Mutating a nanobody against a MADF domain-containing protein

The target is a MADF domain-containing protein from Neoptera.

Target sequence: MANLIKFGSTEVFKFIEIYRSHECLWDTSNQNYKNRDMRNAALSSFAEELGIDGFGPKEITTKIKNIRSQYLQEKKKIRASTGTGSSTEDVYHPKLQWFNLLDSFLVASAEPRTTCSNLVS

Starting nanobody (the binder), numbered sequentially along the chain: EVQLVESGGGLVQAGGSLRLSCAASGSTFNILFMGWYRQAPGKQRVVVASINDKGRTFYSNSVKGRFTISRDNAKNTVYLQMNSLKPEDTAVYYCWLIRRRSPPYWGQGTQVTVSS

Backbone model:
Amino acid sequence: MANLIKFGSTEVFKFIEIYRSHECLWDTSNQNYKNRDMRNAALSSFAEELGIDGFGPKEITTKIKNIRSQYLQEKKKIRASTGTGSSTEDVYHPKLQWFNLLDSFLVASAEPRTTCSNLVS
Amino acid sequence: EVQLVESGGGLVQAGGSLRLSCAASGSTFNILFMGWYRQAPGKQRVVVASINDKGRTFYSNSVKGRFTISRDNAKNTVYLQMNSLKPEDTAVYYCWLIRRRSPPYWGQGTQVTVSS
Repeated sequence: MANLIKFGSTEVFKFIEIYRSHECLWDTSNQNYKNRDMRNAALSSFAEELGIDGFGPKEITTKIKNIRSQYLQEKKKIRASTGTGSSTEDVYHPKLQWFNLLDSFLVASAEPRTTCSNLVS
Repeated sequence: EVQLVESGGGLVQAGGSLRLSCAASGSTFNILFMGWYRQAPGKQRVVVASINDKGRTFYSNSVKGRFTISRDNAKNTVYLQMNSLKPEDTAVYYCWLIRRRSPPYWGQGTQVTVSS
């Protein structure tokens, strides 16, 4: 199985599910969110769970940043399309295939004020 | 290869309960995660709950407090206890699993219908 994580598809789905299971990497209310040793341990486990040659903690960190950036950009488009005077037909519908999966856990746990500096695209 | 066999679906009135089961067979070594997704008519498949090999659970916000996922590692079986069911829970429920270094595996789905 080549680097399908770059494509989206079942491998992006697997990536996001593993990400969700490592709460200290995204849940700002998690006890270990600011604990670098625990975050580094989580990234090492993430890499082992993925099992993709050459795709270690650095590559995972970069992929997380890109996915979160794309997610936030989709949320901005939705907010902009729901402003004053918008009709239901004018509301932006996300084109990012895995937006709903990310929205299922990032909305509830991601407070904008604590994670914004790490999401610069 | 892994085969997933789901059971426990059916018709239930709102406020009722159902328990879904999914047994994995075949190459069941190193199962990291098992879980449930659901797909309502005309909608995308969305996450319901998952559980890893250490017993850590995750629930979507729509089911927190009503659904409980559990896992029997000796039987390679995952369960979903669904309480306080609502018509919005009507969907085909798909079992899935992830092994180390493999693509995800999916079951064929079991229908859950919640009538008002």

Every structure and effect described here comes from computational prediction, and none is measured.

Step 1. Is F33H, in the binder's CDR1, predicted to be deleterious to binding of the target?

Result: No, it is predicted to be neutral. Phe33 rests against the target's Ile18 and Ser21, while the smaller, more polar histidine only grazes these and Glu17. Binder Pro104 gains contact with target Thr10, which may offset the looser fit. The starting design remains the parent sequence, the best so far and the base for the next mutation.

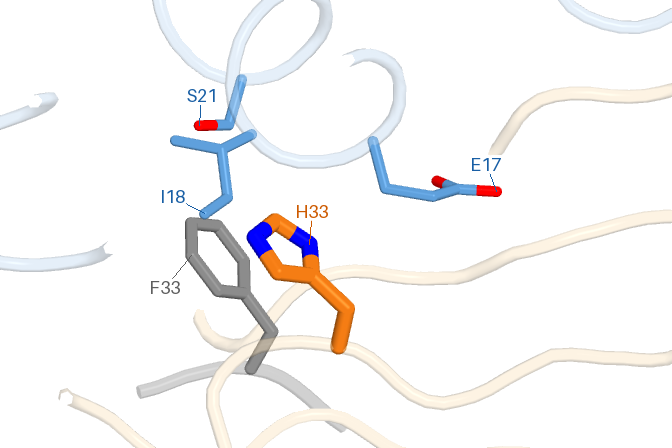
F33H, with the old side chain in gray, the new one in orange, and target Glu17, Ile18 and Ser21 in blue. In every panel, a dashed line is a polar contact in that particular model; some don't hold up in repeat predictions, and the text doesn't count them.

Step 2. Does R99D, in CDR3, weaken or strengthen the predicted association with the target?

Result: It does neither, and is not kept. Arginine and aspartate both just brush the target's Lys14, which probably explains why reversing the charge matters so little. Nearby, a backbone hydrogen bond to Lys14 passes from binder Ser102 to Arg100, and Arg101 stops leaning on target Gly51.

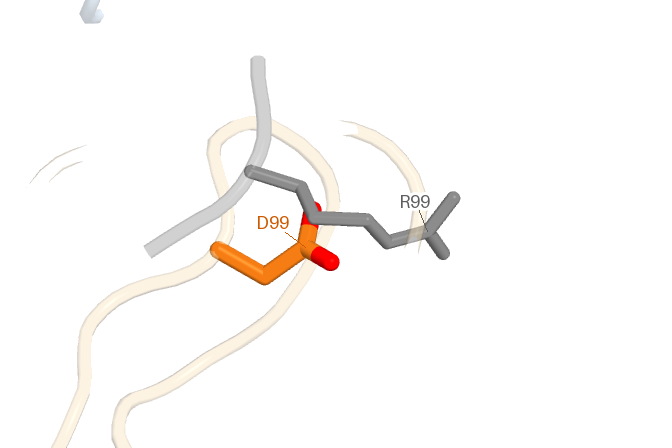
R99D, with no target residue near enough to be drawn.

Step 3. Do S50G in CDR2 and R100Q in CDR3 together raise predicted binding?

Result: They don't; they lower it, and are dropped. In the parent sequence, Ser50 hydrogen-bonds to the target's Arg20, and Arg100 forms a salt bridge with its Glu48. Glycine lacks the hydroxyl and glutamine the charge, so either loss could be responsible. The variant cannot be placed reliably on the target, leaving its contacts unknown.

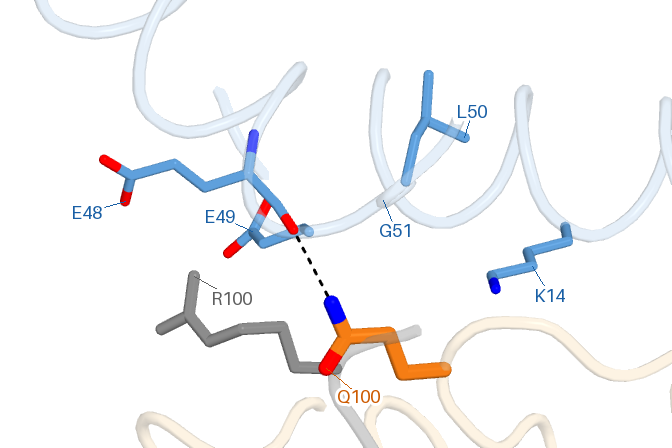
R100Q, with target Lys14, Glu48, Glu49, Leu50 and Gly51.

Step 4. Is the CDR3 variant S102D expected to outperform the parent sequence at binding?

Result: No, they are predicted to perform alike, so the parent sequence stays. Serine and aspartate both hydrogen-bond to the target's Lys14 through the backbone, an interaction that needs no particular side chain. The new negative charge makes no salt bridge, and added contact between binder Pro104 and Lys14 brings no clear benefit.

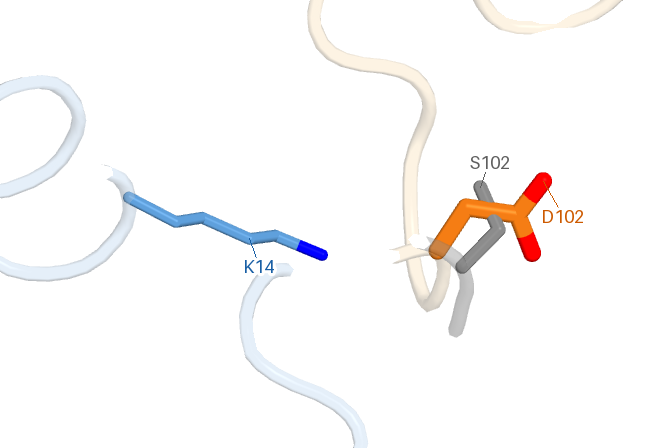
S102D, with target Lys14.

Step 5. Would P103Q, in CDR3, be preferred over the parent sequence for engaging the target?

Result: No; neither is predicted to bind better, and the mutation is left behind. Pro103 has no consistent contact with the target. Glutamine reaches Thr10 only glancingly, although the binder's neighbouring Pro104 now settles against that threonine.

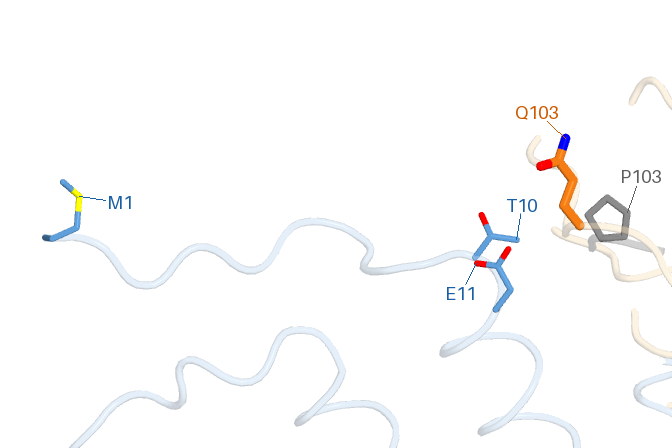
P103Q, with target Met1, Thr10 and Glu11.

Step 6. Suppose the budget covers only variants predicted to improve binding. Does I98W, in CDR3, qualify?

Result: It doesn't; predicted binding goes down, and Ile98 stays. The isoleucine lies against the target's Lys14, whose long hydrocarbon stem can suit an aliphatic partner. With tryptophan, no dependable binding arrangement emerges. The large, rigid ring may simply not fit the space.

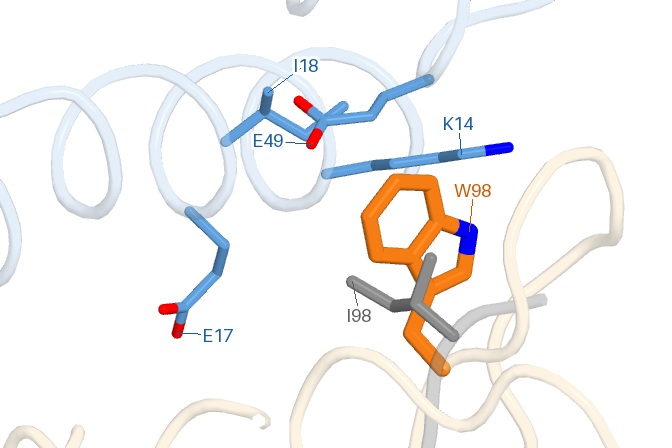
I98W, with target Lys14, Glu17, Ile18 and Glu49.

Step 7. Is the CDR3 pair S102G and P103V predicted to be deleterious to binding?

Result: No, it is predicted to be advantageous, and this variant becomes the parent sequence. Val103 sits against the target's Thr10, where proline had no steady contact. Gly102 skims Thr10 and gives up the backbone hydrogen bond to Lys14, which binder Arg100 now supplies. The binder shifts, bringing its Leu32 against target Ile18. Adding glycine and removing proline could free the loop to settle better, but neither mutation can be credited alone.

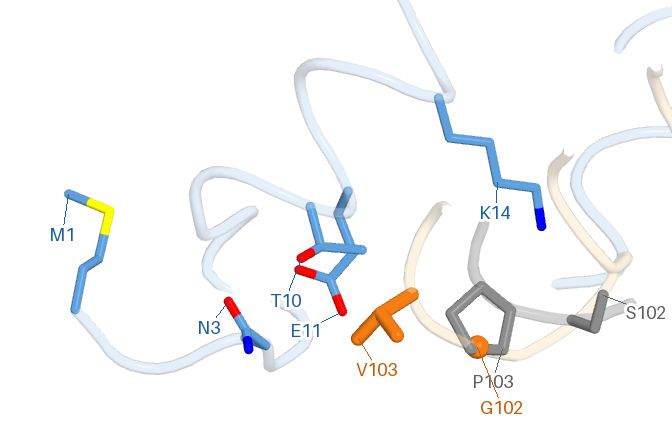
S102G and P103V, with target residues including Thr10, Glu11 and Lys14.

Step 8. Do R99K and P104I, both in CDR3, weaken or strengthen the predicted association?

Result: They weaken it, and are not kept. Lys99 has the same marginal contact with the target's Lys14 as arginine. Pro104 lies against both Thr10 and Phe13 of the target, whereas isoleucine keeps only Thr10, and binder Arg100 loses its backbone hydrogen bond to Lys14. Losing proline's compact ring beside Phe13 is a plausible cause, though the pairing leaves that unproven.

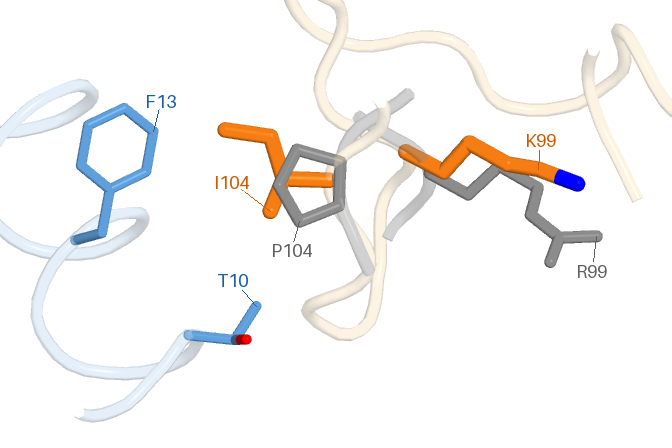
R99K and P104I, with target Thr10 and Phe13.

Step 9. Say whether F58R, in CDR2, raises predicted binding.

Result: It doesn't; it lowers it, so the parent sequence is unchanged. Phe58 rests on the target's Arg20 and Glu23. Arginine forms a salt bridge with Glu23 but also puts a positive charge close to Arg20. Repulsion and the loss of the ring's contacts may outweigh the new ion pair.

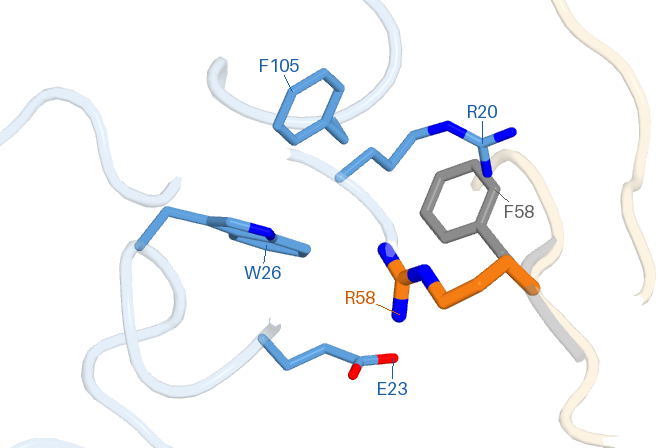
F58R, with the old binder laid onto the new pose, beside target Arg20, Glu23, Trp26 and Phe105.

Step 10. Is the CDR3 variant V103I expected to outperform the parent sequence?

Result: No, their predicted binding is much the same, and Val103 stays. Valine fits against the target's Thr10, while isoleucine, one carbon larger, makes only slight contact. The extra bulk seems to add nothing, and the looser contact has no clear cost.

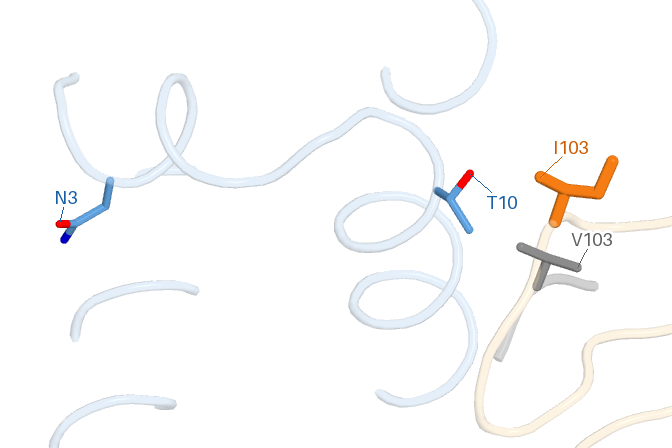
V103I, with target Asn3 and Thr10.

Step 11. Would F58G, in CDR2, be preferred over the parent sequence for engaging the target?

Result: Yes, it is predicted to bind better, and it becomes the parent sequence. The ring's contacts with the target's Arg20 and Glu23 give way to a hydrogen bond from the Gly58 backbone to Arg20. As the binder shifts, its Ser50 hydrogen-bonds to target Glu17 and its Asn61 makes a backbone-to-backbone bond with target Ser104, while its Leu32 leaves Ile18. Removing the side chain probably lets CDR2 approach more closely.

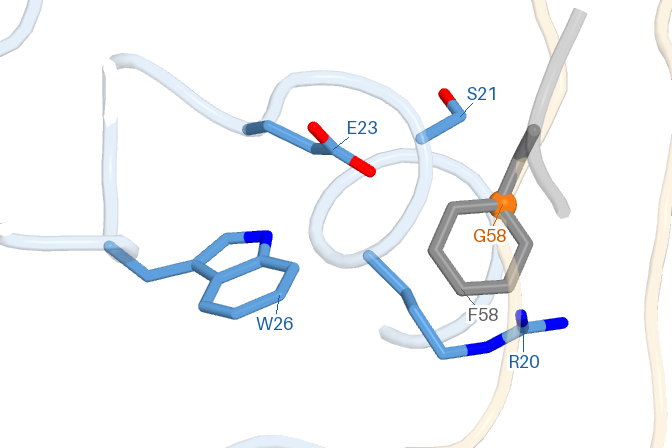
F58G, with target Arg20, Ser21, Glu23 and Trp26.

Step 12. With funds only for predicted improvements in binding, does R56H, in CDR2, qualify?

Result: It doesn't; predicted binding falls sharply, and Arg56 stays. In the parent sequence, this arginine lies against the target's Ser21 and His22, hydrogen-bonds to both and to the Ser21 backbone, and forms a salt bridge with Glu49. Histidine, shorter and mostly uncharged, merely brushes Ser21. Binder Asn52 also loses its hydrogen bond to target Glu49, and binder Lys64 its salt bridge with target Glu23. Arginine's reach and charge appear to hold this region together.

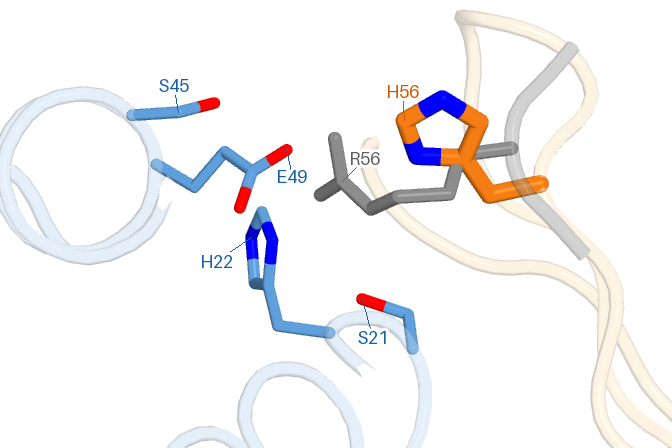
R56H, with target Ser21, His22, Ser45 and Glu49.

Step 13. Are L32Y in CDR1 and R101T in CDR3 together predicted to be deleterious?

Result: Yes, strongly so, and both are dropped. Leu32 rests on the target's Glu49; tyrosine hydrogen-bonds to it and also spreads across Lys14 and Ile18. Thr101 loses arginine's contact and hydrogen bond with target Gly51. Binder Arg100 gains a hydrogen bond to the Glu49 backbone, but binder Phe33 leaves target Ser21, and Asn52 and Arg56 lose their bonds to Glu49 and the Ser21 backbone, respectively. This step alone cannot divide the blame.

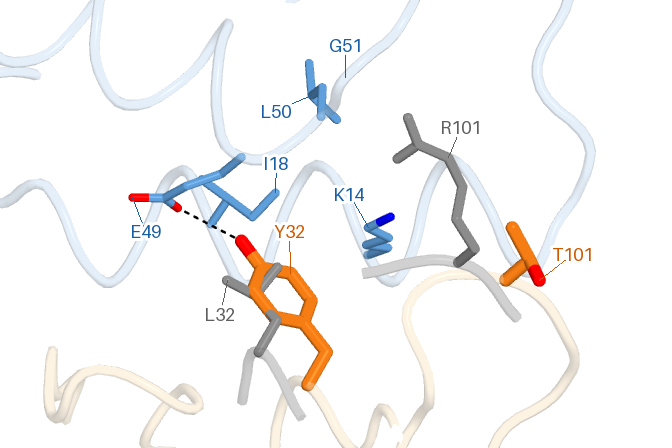
L32Y and R101T, with target Lys14, Ile18, Glu49, Leu50 and Gly51.

Step 14. Does L32Y by itself weaken or strengthen the predicted association?

Result: It weakens it greatly, so Leu32 stays, and R101T is not needed to explain the previous result. Tyrosine again contacts the target's Lys14, Ile18 and Glu49 and hydrogen-bonds to Glu49. Yet binder Arg56 loses its bond to the Ser21 backbone, Arg100 its salt bridge with target Glu48, and Trp106 its contact with target Phe13. The larger ring may act as a wedge, gaining local contacts while loosening others.

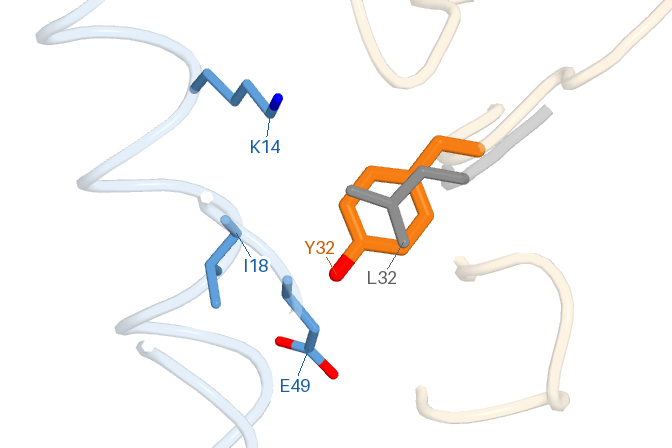
L32Y, with target Lys14, Ile18 and Glu49.

Step 15. Does G58L, in CDR2, raise predicted binding?

Result: It doesn't; it lowers it, and Gly58 is retained. Leucine lies against the target's Arg20 and Ser21 in place of the backbone hydrogen bond to Arg20, and the binder shifts. Its Leu32 gains contact with target Ile18, its Ile98 with Glu17, and its Arg56 forms a salt bridge with Glu23. However, hydrogen bonds from binder Ser50 to Glu17, Asn52 to Glu49 and Arg56 to Ser21 disappear. As with phenylalanine, a bulky side chain seems to obstruct the approach that glycine allows.

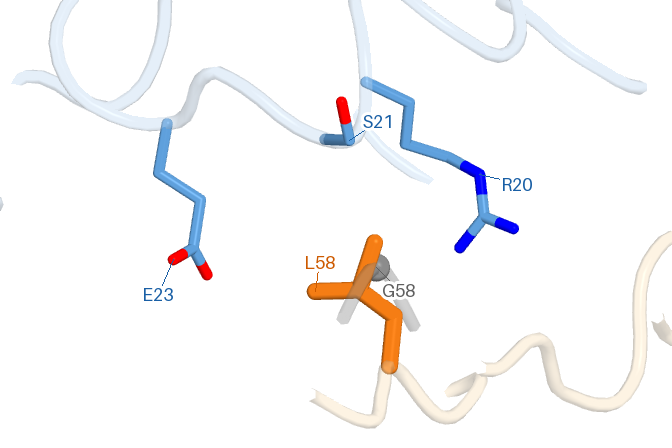
G58L, with target Arg20, Ser21 and Glu23.

Step 16. Is the CDR2 variant with S50G and T57I expected to outperform the parent sequence?

Result: No, it is predicted to underperform by a wide margin, and is discarded. In the parent sequence, Ser50 hydrogen-bonds to the target's Glu17 and Arg20, while Thr57 only skims Ser21 and Glu23. The variant has no trustworthy placement on the target. Losing the serine hydroxyl would fit both this result and step 3, but a second mutation is present each time.

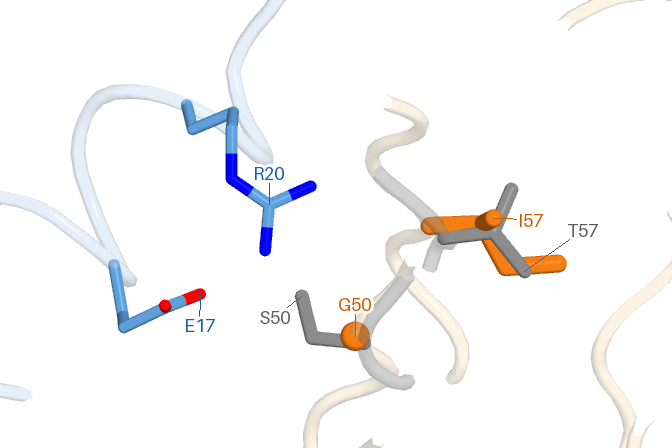
S50G and T57I, laid onto the earlier design's pose, with target Glu17 and Arg20.

Step 17. Would R56Y with G58W, both in CDR2, be preferred for engaging the target?

Result: No, the parent sequence is predicted to bind far better, and it stays. The binder takes up a different position altogether. Tyr56 abandons arginine's network with the target's Ser21, His22 and Glu49, instead touching Leu101 and Ser104 and hydrogen-bonding to the Asn100 backbone. Trp58 lies against target Phe13, Gln97, Asn100 and Leu101, without the backbone bond to Arg20. Earlier single mutations suggest that losing Arg56 and adding bulk at 58 could each contribute.

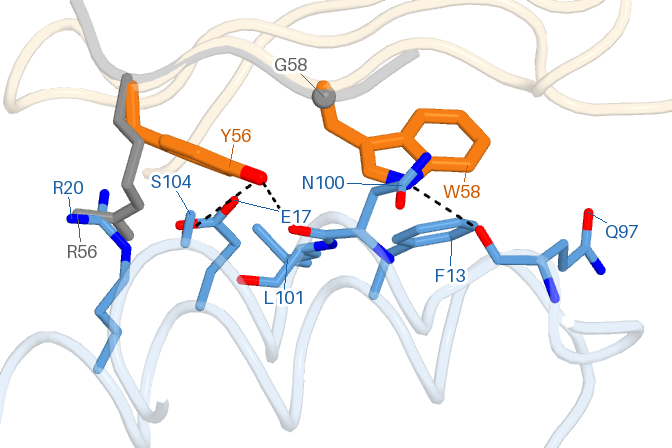
R56Y and G58W, with the old binder laid onto the new pose, beside target residues including Phe13, Gln97, Asn100, Leu101 and Ser104.

Step 18. If only predicted gains in binding justify the expense, does Y59M, in CDR2, qualify?

Result: It qualifies; predicted binding goes up, and this variant becomes the parent sequence. Tyr59 grazes the target's Arg20 and Phe105, and the more flexible methionine grazes Arg20 and Glu23. Binder Val103 regains firm contact with target Thr10, but Ser50 loses its hydrogen bond to target Glu17 and Asn61 its backbone bond with target Ser104. These contacts do not clearly explain the gain.

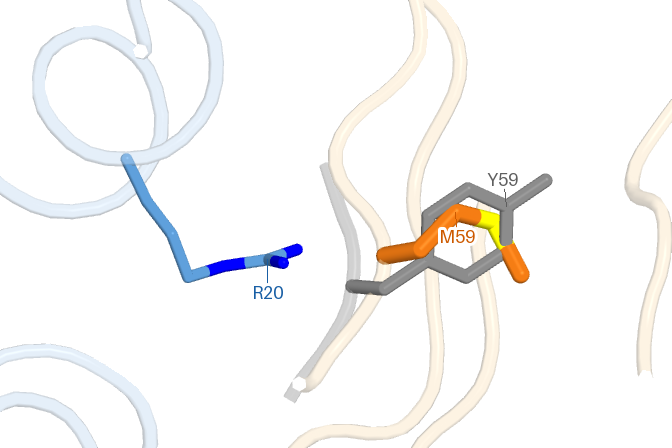
Y59M, with target Arg20.

Step 19. Are S50R in CDR2 and R100Y in CDR3 together predicted to be deleterious?

Result: Yes, severely, and neither is kept. Ser50 hydrogen-bonds to the target's Arg20, so an arginine here could bring both crowding and repulsion. Arg100 makes a backbone hydrogen bond to target Lys14 and a salt bridge with Glu48, and uncharged tyrosine cannot replace that bridge. No reliable complex is predicted, so these explanations remain inferences, and the two effects cannot be separated.

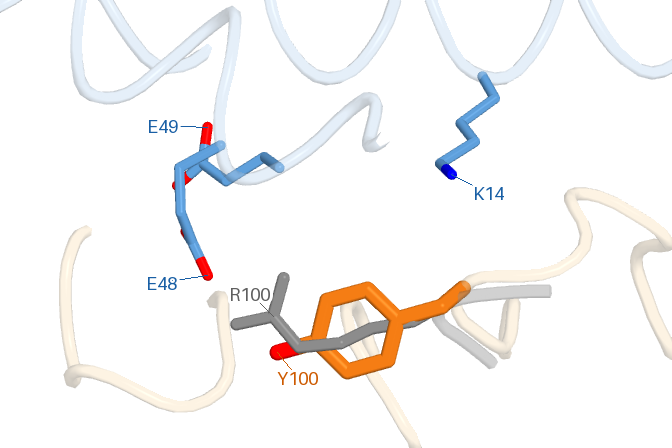
R100Y, laid onto the earlier design's pose, with target Lys14, Glu48 and Glu49.

The best design overall is the one from step 18, carrying F58G, Y59M, S102G and P103V. It is predicted to bind far better than the starting design, with moderate confidence in the modelled interface.

Final sequence: EVQLVESGGGLVQAGGSLRLSCAASGSTFNILFMGWYRQAPGKQRVVVASINDKGRTGMSNSVKGRFTISRDNAKNTVYLQMNSLKPEDTAVYYCWLIRRRGVPYWGQGTQVTVSS

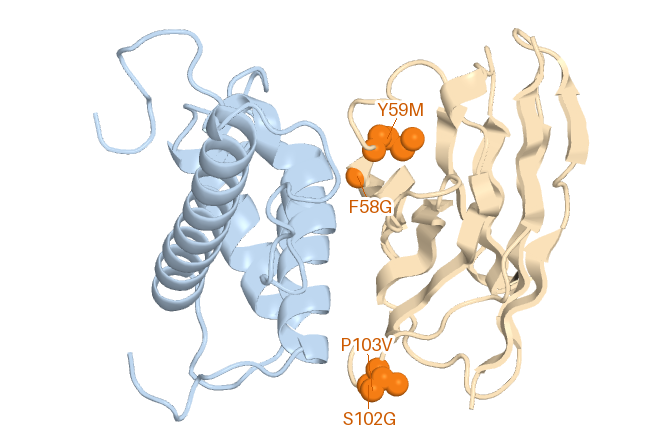
The whole final complex, with the target in pale blue, the binder in pale orange and the side chains that differ from the start as orange spheres.

Against this target, the predictions favor a binder whose CDR2 lies close to Arg20, Ser21 and His22. The clearest preferences are a long, positive arginine at binder position 56, which also reaches target Glu49, and glycine at 58, whose backbone bonds to Arg20. Methionine is favored over tyrosine at 59, for unclear reasons. The small, polar Ser50 beside target Arg20 and the positive Arg100 beside target Glu48 look worth keeping, though neither is mutated alone.

Along the target's Thr10, Phe13 and Lys14, the predictions favor modest nonpolar side chains: Ile98, Val103 in combination with Gly102, and probably Pro104. Leu32 suits the spot against target Glu49. Binder Tyr37, Trp96 and Trp106 provide aromatic cover for target Phe13, Gln44 and Val47 meet target Asn100 and Leu101, and Asn52 and Lys64 pair with target Glu49 and Glu23, but the preferences at these positions are untested. Binder positions 33, 99, 102 and 103 tolerate the single mutations tried.

The predictions argue against large aromatic rings at 32 and 98, bulk at 58, a positive charge next to the target's Arg20, and replacing Arg56. Above all, they favor side chains that leave the surrounding hydrogen bonds and salt bridges intact over larger ones that merely touch more of the target.